Mutations in a minibinder against flagellar protein FliT

Target, FliT from Bdellovibrionota: MDKLTLLFEEFIMKAITMTEAILECDFSQGTQLDSFTENRERLLQIIEKISVQIDWNEVTDEKRADLNRQIEYIKKLDEKLLVKLQEYQATLKLEIDQTSRSRENIKGYNLNDVK

Starting binder: MAAAARAAYRSARRRARRLLRRYREEGEGDPEAKLELINALIDLYSSGFFYYFFNSFQEKYLKK

Predicted complex (target, then binder):
């Protein structure tokens, strides 16, 4: 019906799809997260510009509720993303701690590095 | 309020990009350098900017 409302929803869906995709990525490649962050910021700016032009009084209560559910879903995806980052952070801290212990022990074991 | 959250977000993004560049140039494969980058990304996503944006949008446009 209203082209602006359809376009707005299209960009919301694009943000959802992009966020779902990054949750499936291997975080060892930090460059994907930087690109994702920049792209999502651009989508949110577009969404904001479109929303100012929409006559929200003409949008049905059913459509408002549907859009609100989609936004709540993005918020839940962002919570999962933060948890995933924190879990990866913990993995790195453990790896660093194990490497530090190995380096201290290697000074006592360097008799075997003649290869 | 929106301006302050946006400024905090932009500052955190700038730090994350600087650490990413340093990681690519000096620290690839170094878990300590990667940890610094991940810490910056956690700060970025925990800054509240995205939550603030979505909450403000819902209040302004989707509630009647």
């Amino acid at each position: 019906m209203d082209k602006l409302t359809l376009l707005f929803e299209e960009f919301i869906m694009k943000a959802i799809t992009m966020t779902e995709a990054i949750l499936e990525c291997d975080f060892s490649q930090g460059t994907q997260l930087d690109s994702f962050t920049e792209n999502r910021e651009r989508l949110l700016q577009i969404i904001e510009k479109i929303s100012v032009q929409i006559d929200w009084n003409e949008v049905t209560d059913e459509k408002r509720a549907d859009l609100n559910r989609q936004i709540e879903y993005i918020k839940k995806l962002d919570e999962k993303l933060l948890v995933k980052l924190q879990e990866y952070q913990a993995t790195l801290k453990l790896e660093i701690d194990q490497t530090s212990r190995s380096r201290e022990n290697i000074k006592g074991y360097n008799l075997n590095d003649v290869k | 309020m929106a301006a302050a959250a946006r400024a905090a977000y932009r500052s955190a993004r700038r730090r994350a990009r600087r650490l990413l560049r340093r990681y690519r140039e000096e620290g690839e494969g170094d878990p300590e350098a990667k940890l610094e980058l991940i810490n910056a990304l956690i700060d970025l996503y925990s800054s509240g900017f995205f939550y603030y944006f979505f909450n403000s949008f819902q209040e302004k446009y989707l509630k009647k």

All structures and outcomes described here were predicted by computer, not measured.

1. The starting binder, the first template, received Y9->K, E32->W, K34->V and F50->W. In helix 1, Y9 had rested on FliT T37 and E41. In helix 2, E32 had touched FliT I96, and K34 had lain against FliT Y88 and L92, hydrogen-bonding to the tyrosine. In helix 3, F50 had covered FliT R40 and L44. The mutant ranked worse and was dropped. K9 found no steady partner and V34 could not make the hydrogen bond, while W50 kept the same neighbours and W32 added FliT Y109. The losses probably outweighed that gain.

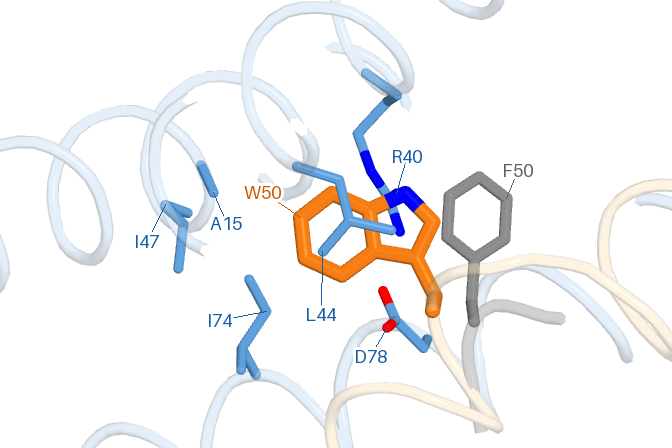
F50->W beside FliT R40, L44, I47 and I74, with the old side chain gray, the new one orange and target residues blue. In every panel, a dashed line is a polar contact in that particular model; the text goes by what most predictions agree on, which may be fewer bonds.

2. Next came L20->A, Y23->F, I42->V and F57->L. L20 had touched FliT G30, T31 and D34, while Y23 had no steady contact. I42 had sat on FliT L85, Q86 and Q89, and F57 among FliT F8, S51, W56 and I71. This mutant ranked better and became the template. F23 reached FliT T31 and V42 kept its partners, but A20 retained only FliT D34 and L57 only FliT I71. Smaller side chains may have let the helices settle more comfortably, though no single mutation could be credited.

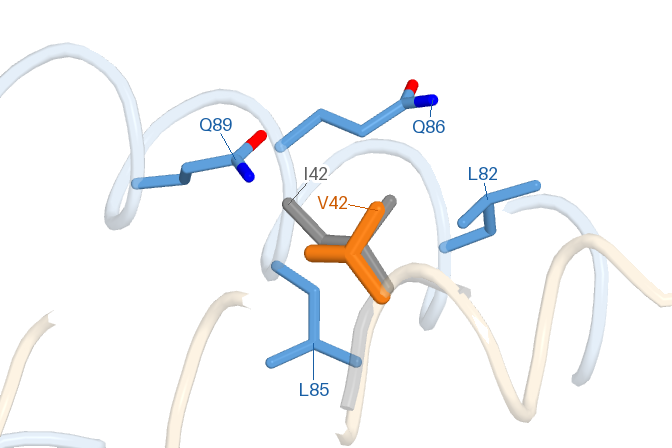
I42->V beside FliT L82, L85, Q86 and Q89.

3. Q58->R replaced a helix 3 glutamine that had hydrogen-bonded to FliT N68, E72 and K75 and touched I71. The ranking hardly moved, and the template stayed. R58 kept the bond to FliT N68 and formed a salt bridge with E72, but its positive charge lay near FliT K75. Attraction and repulsion plausibly cancelled.

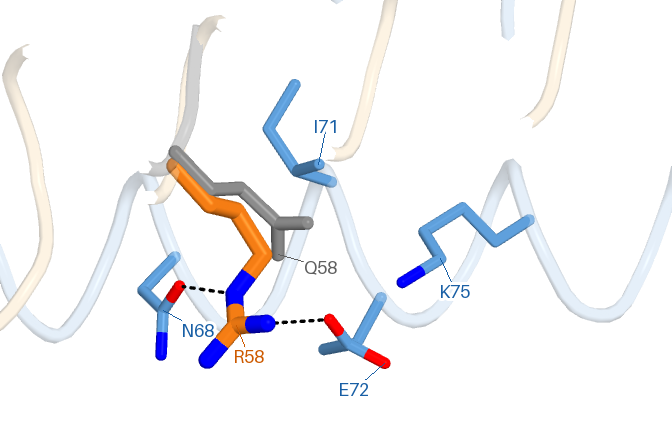
Q58->R with FliT N68, I71, E72 and K75.

4. I38->V, L41->A, F53->G and L57->K were combined. In helix 2, I38 had contacted FliT L85, Y88, Q89 and L92, and L41 had contacted FliT L33 and L85. In helix 3, F53 had covered FliT L44 and E48, and L57 had touched FliT I71. The result ranked far worse and was discarded. The binder shifted on the target, V38 lost FliT L85, G53 only grazed FliT E48, and K57 had no steady contact. Removing hydrophobic bulk from both helices was the likely cause, and glycine may also have destabilised helix 3.

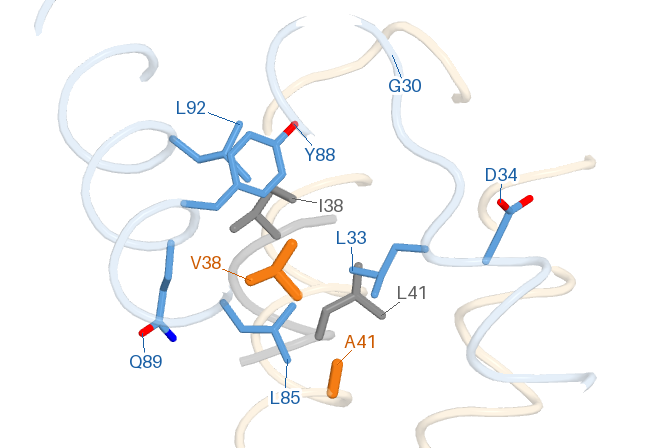
I38->V and L41->A with FliT L33, L85, Y88, Q89 and L92.

5. This mutant carried K34->E, L41->I, F53->L and L62->R. In the template, K34 bonded to the backbone of FliT S28 and lay on Y88 and L92. L41 met FliT L33 and L85, F53 met FliT L44 and E48, and L62 met FliT W56, L67 and N68. It ranked about the same and was not kept. E34 hydrogen-bonded to FliT Y88, I41 held both partners, L53 held FliT L44, and R62 lost contact. New contacts by binder L57, K60 and Y61 may have compensated.

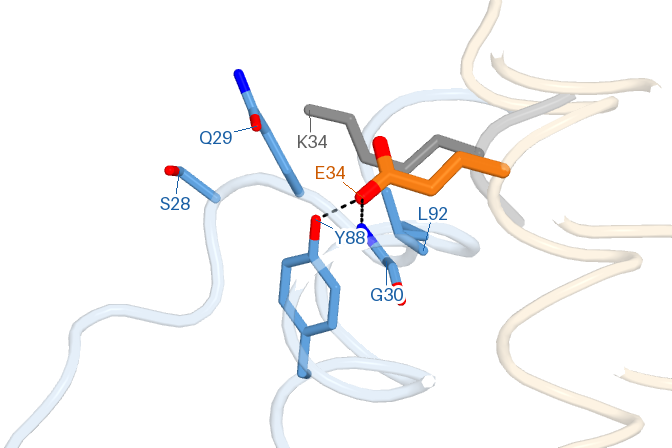
K34->E near FliT S28, Y88 and L92.

6. L35->F changed a helix 2 residue lying against FliT L92, K93 and I96. It left the ranking essentially unchanged, so leucine stayed. The ring kept those partners and added FliT Q89, while binder P31 lost FliT I96. The site appeared to have room for a larger hydrophobic group without rewarding it.

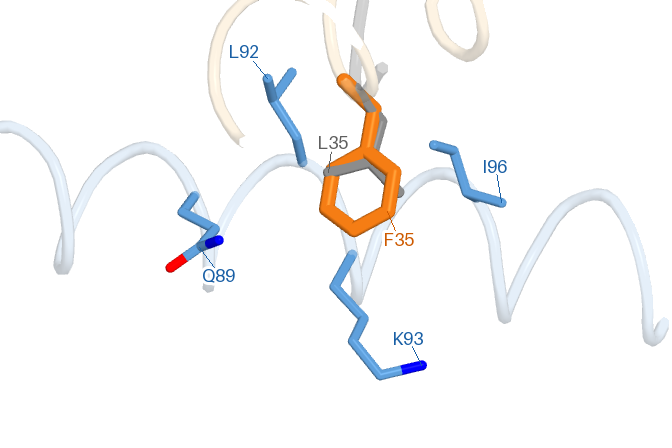
L35->F against FliT Q89, L92, K93 and I96.

7. E32->K, V42->L, S46->I and Y61->Q were made together. E32 had touched FliT I96, and V42 had touched FliT L85, Q86 and Q89. S46 had sat by FliT L82, and Y61, late in helix 3, by FliT S51 and W56. The mutant ranked level with the template, which was retained. K32 and L42 kept the same partners, I46 only brushed FliT L82, and Q61 stayed on FliT W56 while bonding to N68. The tolerated charge reversal suggested that position 32 contributed mainly through its carbon chain.

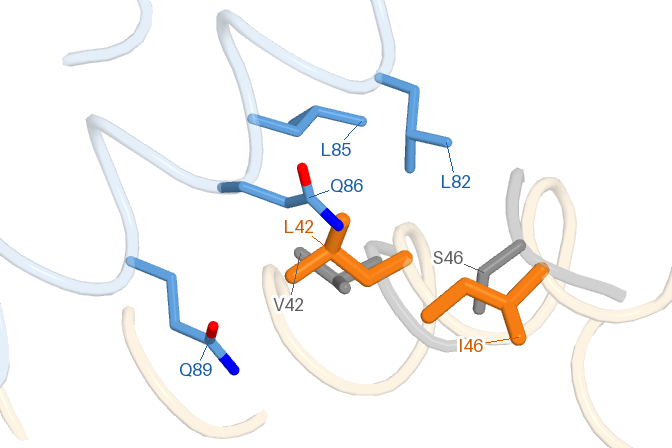
V42->L and S46->I with FliT L82, L85, Q86 and Q89.

8. The mutations were A20->V, L35->F, L57->I and Q58->Y. A20 had contacted FliT D34, L35 had contacted FliT L92, K93 and I96, and L57 had contacted FliT I71. Q58 had bonded to FliT N68, E72 and K75. No real difference in rank emerged, and none was carried forward. V20 added FliT T31, F35 and I57 kept their partners, and Y58 merely leaned on FliT N68. The glutamine's hydrogen bonds thus seemed dispensable, unless other changes masked their loss.

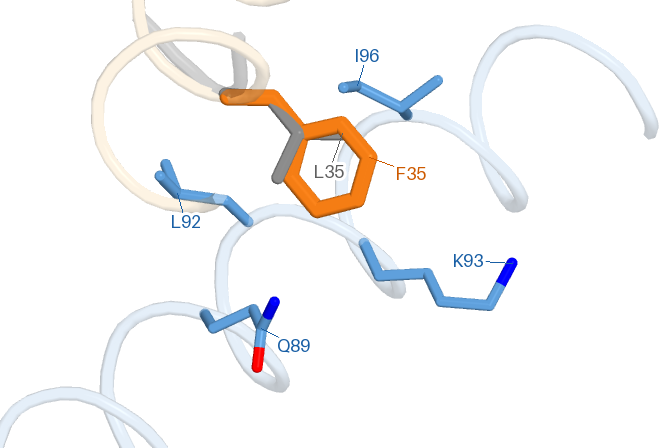
L35->F alongside FliT Q89, L92, K93 and I96.

9. V42->I restored the starting residue at the site facing FliT L85, Q86 and Q89. The two versions ranked about equally, and valine remained. Isoleucine touched the same residues, so its extra carbon apparently mattered little. The gain in mutant 2 therefore probably came from the other mutations.

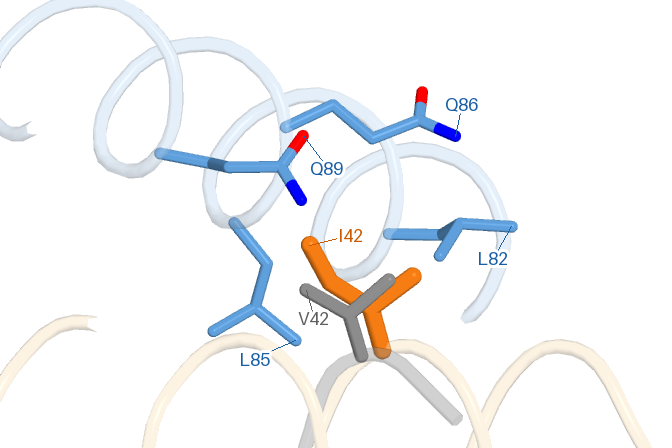
V42->I facing FliT L82, L85, Q86 and Q89.

10. K34->L replaced the lysine that lay on FliT Y88 and L92 and bonded to the S28 backbone. On its own, it ranked better and gave a new template. L34 lost the hydrogen bond but fitted against all of those residues. Leucine likely suited the aromatic and aliphatic surface without the cost of partly burying a charge. The shorter valine in mutant 1 had not reached FliT S28.

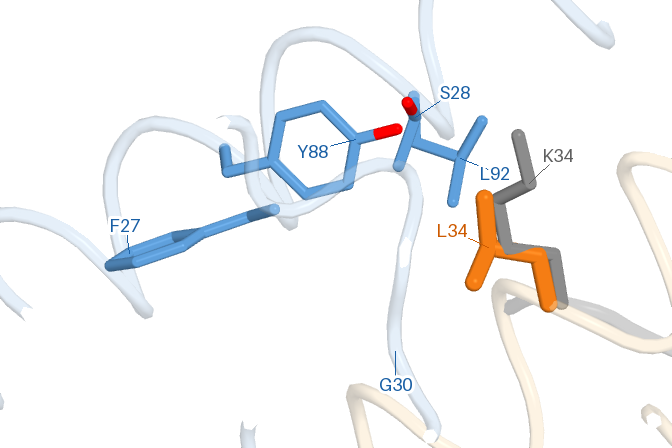
K34->L among FliT F27, S28, Y88 and L92.

11. R24->S, Y45->V, F54->Q and L62->I spanned all three helices. R24 had touched FliT T31. Y45 had lain on FliT F36, L81 and L85 and bonded to T37. F54 had nestled among FliT L44, I71, I74 and K75, and L62 by FliT W56, R64, L67 and N68. The combination ranked worse and was set aside. The binder moved, V45 met FliT D78 and L82 instead, and I62 lost contact. S24 bonded to FliT D34, and Q54 to FliT N68, E72 and K75. These hydrogen bonds probably could not replace the surface the aromatic rings had buried.

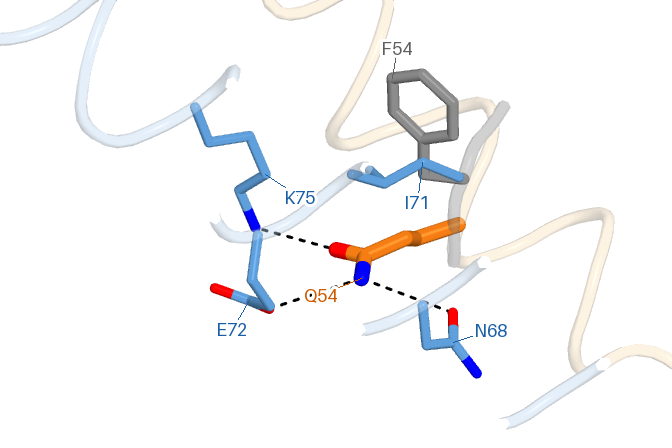
F54->Q with FliT N68, I71, E72 and K75, the old binder overlaid on the new pose.

12. F23->D, L34->Q, F54->R and L57->F followed. F23 had only grazed FliT S28 and T31, and L34 had covered FliT S28, Y88 and L92. F54 had contacted FliT L44, I71, I74 and K75, and L57 just I71. Ranking far worse, the mutant was rejected. D23 had no steady contact, Q34 lost FliT S28, and R54 lost FliT L44 and I74, although F57 regained its starting partners. Polar groups at the hydrophobic sites facing 34 and 54 were the likeliest problem.

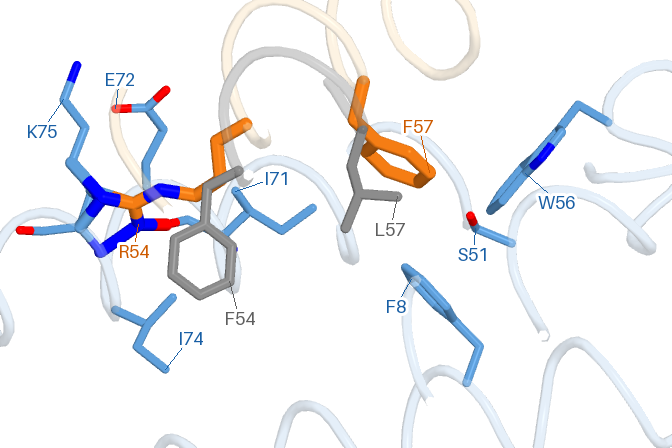
F54->R and L57->F with FliT F8, S51, W56, I71, I74 and K75.

13. This set comprised R17->L, A20->N, L34->H and F53->Y. R17 had been in marginal contact with FliT D34 and E41, and A20 had touched FliT D34. L34 had rested on FliT S28, Y88 and L92, and F53 on FliT L44 and E48. It ranked far worse than the template, which stood. L17 barely met FliT D34, N20 bonded to FliT T31 and D34, H34 kept its neighbours, and Y53 bonded to the FliT L44 backbone. Binder R13 lost its salt bridge to FliT D34. That loss and the more polar residue at 34 may have contributed, but the contacts did not explain so large a drop.

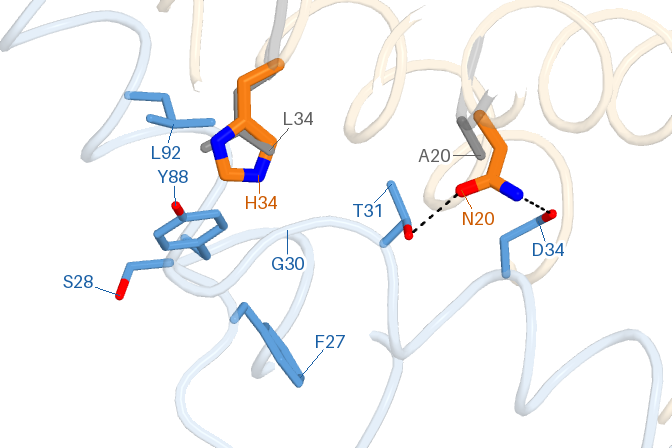
L34->H and A20->N near FliT S28, T31, D34, Y88 and L92.

14. A7->R, P31->R, S46->K and K64->Q were introduced. A7 in helix 1 had no steady contact, P31 in helix 2 had touched FliT I96, S46 had touched FliT L82, and the terminal K64 had skimmed FliT R64. The ranking held steady, as did the template. R31 added a salt bridge to FliT E95, K46 stayed on FliT L82, and R7 and Q64 had no steady partners. The new bridge may have been too exposed to water to add much.

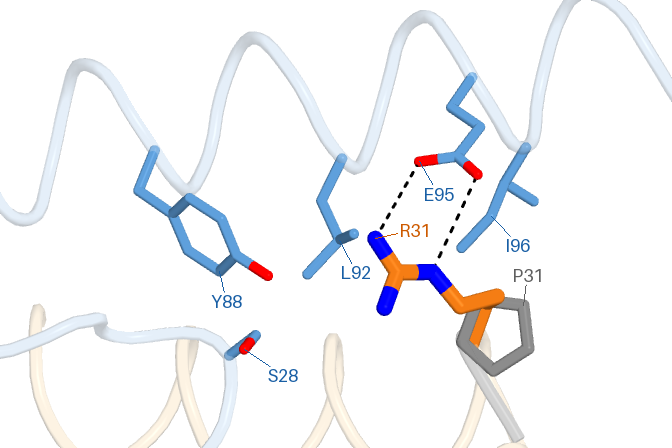
P31->R near FliT L92, E95 and I96.

15. E32->K, N39->A, L41->K and Y61->F were applied. E32 had lain on FliT I96, N39 had bonded to FliT Q89, L41 had touched FliT L33, and Y61 had touched FliT S51 and W56. This mutant ranked worse and was not adopted. K32 kept its contact, A39 lost the hydrogen bond, and F61 added FliT V52 and a backbone bond to R64. K41 formed a salt bridge with FliT D34 and bonded to T37, while binder R13 lost both those partners. The lysine may have competed with that arginine while bringing charge beside hydrophobic FliT L33.

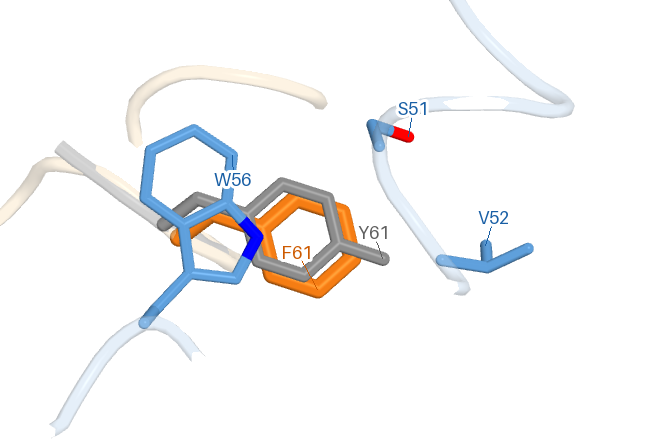
Y61->F with FliT S51, V52 and W56.

16. M1->S, S46->E, Y61->L and K63->M were tested together. The N-terminal M1 had no steady contact, S46 had touched FliT L82, Y61 had rested on FliT S51 and W56, and K63 in the tail had brushed FliT N68 and E72. The mutant ranked better and became the template. E46 kept FliT L82 and hydrogen-bonded to Q86. L61 sat against FliT W56, L67 and N68, with a backbone bond to R64. Since S1 and M63 had no steady contacts, the new hydrogen bond and the leucine's hydrophobic fit were the likelier contributors, though neither was tested alone.

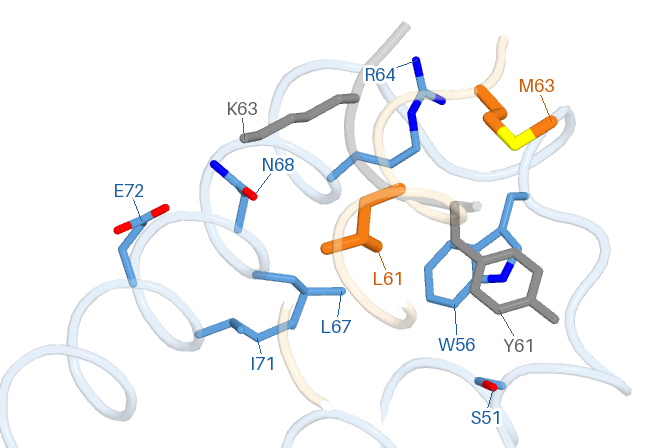
Y61->L and K63->M near FliT S51, W56, R64, L67, N68 and E72.

Mutant 16 was the best design, combining the mutations of mutants 2, 10 and 16. It ranked far better than the starting binder and had a confidently predicted interface.

Final binder: SAAAARAAYRSARRRARRLARRFREEGEGDPEALLELINALVDLYESGFFYYFFNSLQEKLLMK

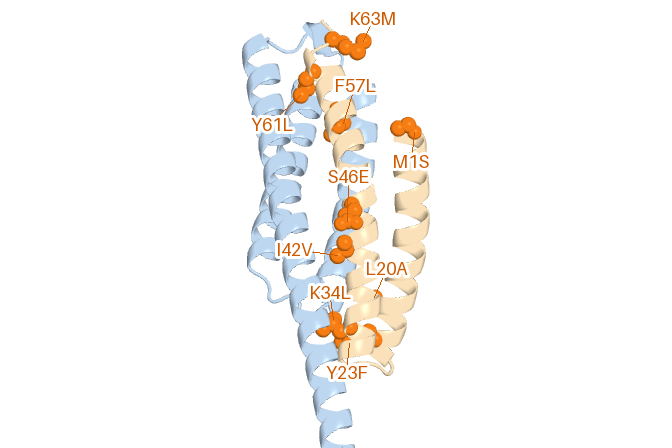
The final complex, with FliT pale blue, the binder pale orange and side chains that differ from the start as orange spheres.

The predictions favored hydrophobic contact along binder helices 2 and 3. The clearest preference was for leucine at 34, against FliT Y88 and L92, the only gain traced to a single mutation. The best design also placed I38 on FliT L85 and Y88, a medium-sized aliphatic residue at 41 by FliT L33, and Y45 by FliT T37 and L81. In helix 3 it kept F54 among FliT L44, I71 and I74, bulky hydrophobic residues at 50 and 53 over FliT L44, and leucines at 57 and 61 by FliT I71 and W56, respectively. Polar support came from R13, facing acidic FliT D34, E38 and E41, and from Y9, N39 and E46, bonding to FliT E41, Q89 and Q86, respectively.

Positions 32, 35, 42 and 58 tolerated substitution, and added salt bridges at 31 and 58 brought no evident gain. The predictions argued against shrinking 38, 41, 45 and 53, placing polar or charged side chains at 34, 41, 54 and 57, or disturbing the salt bridges of R13, although these cautions rested largely on combined mutations.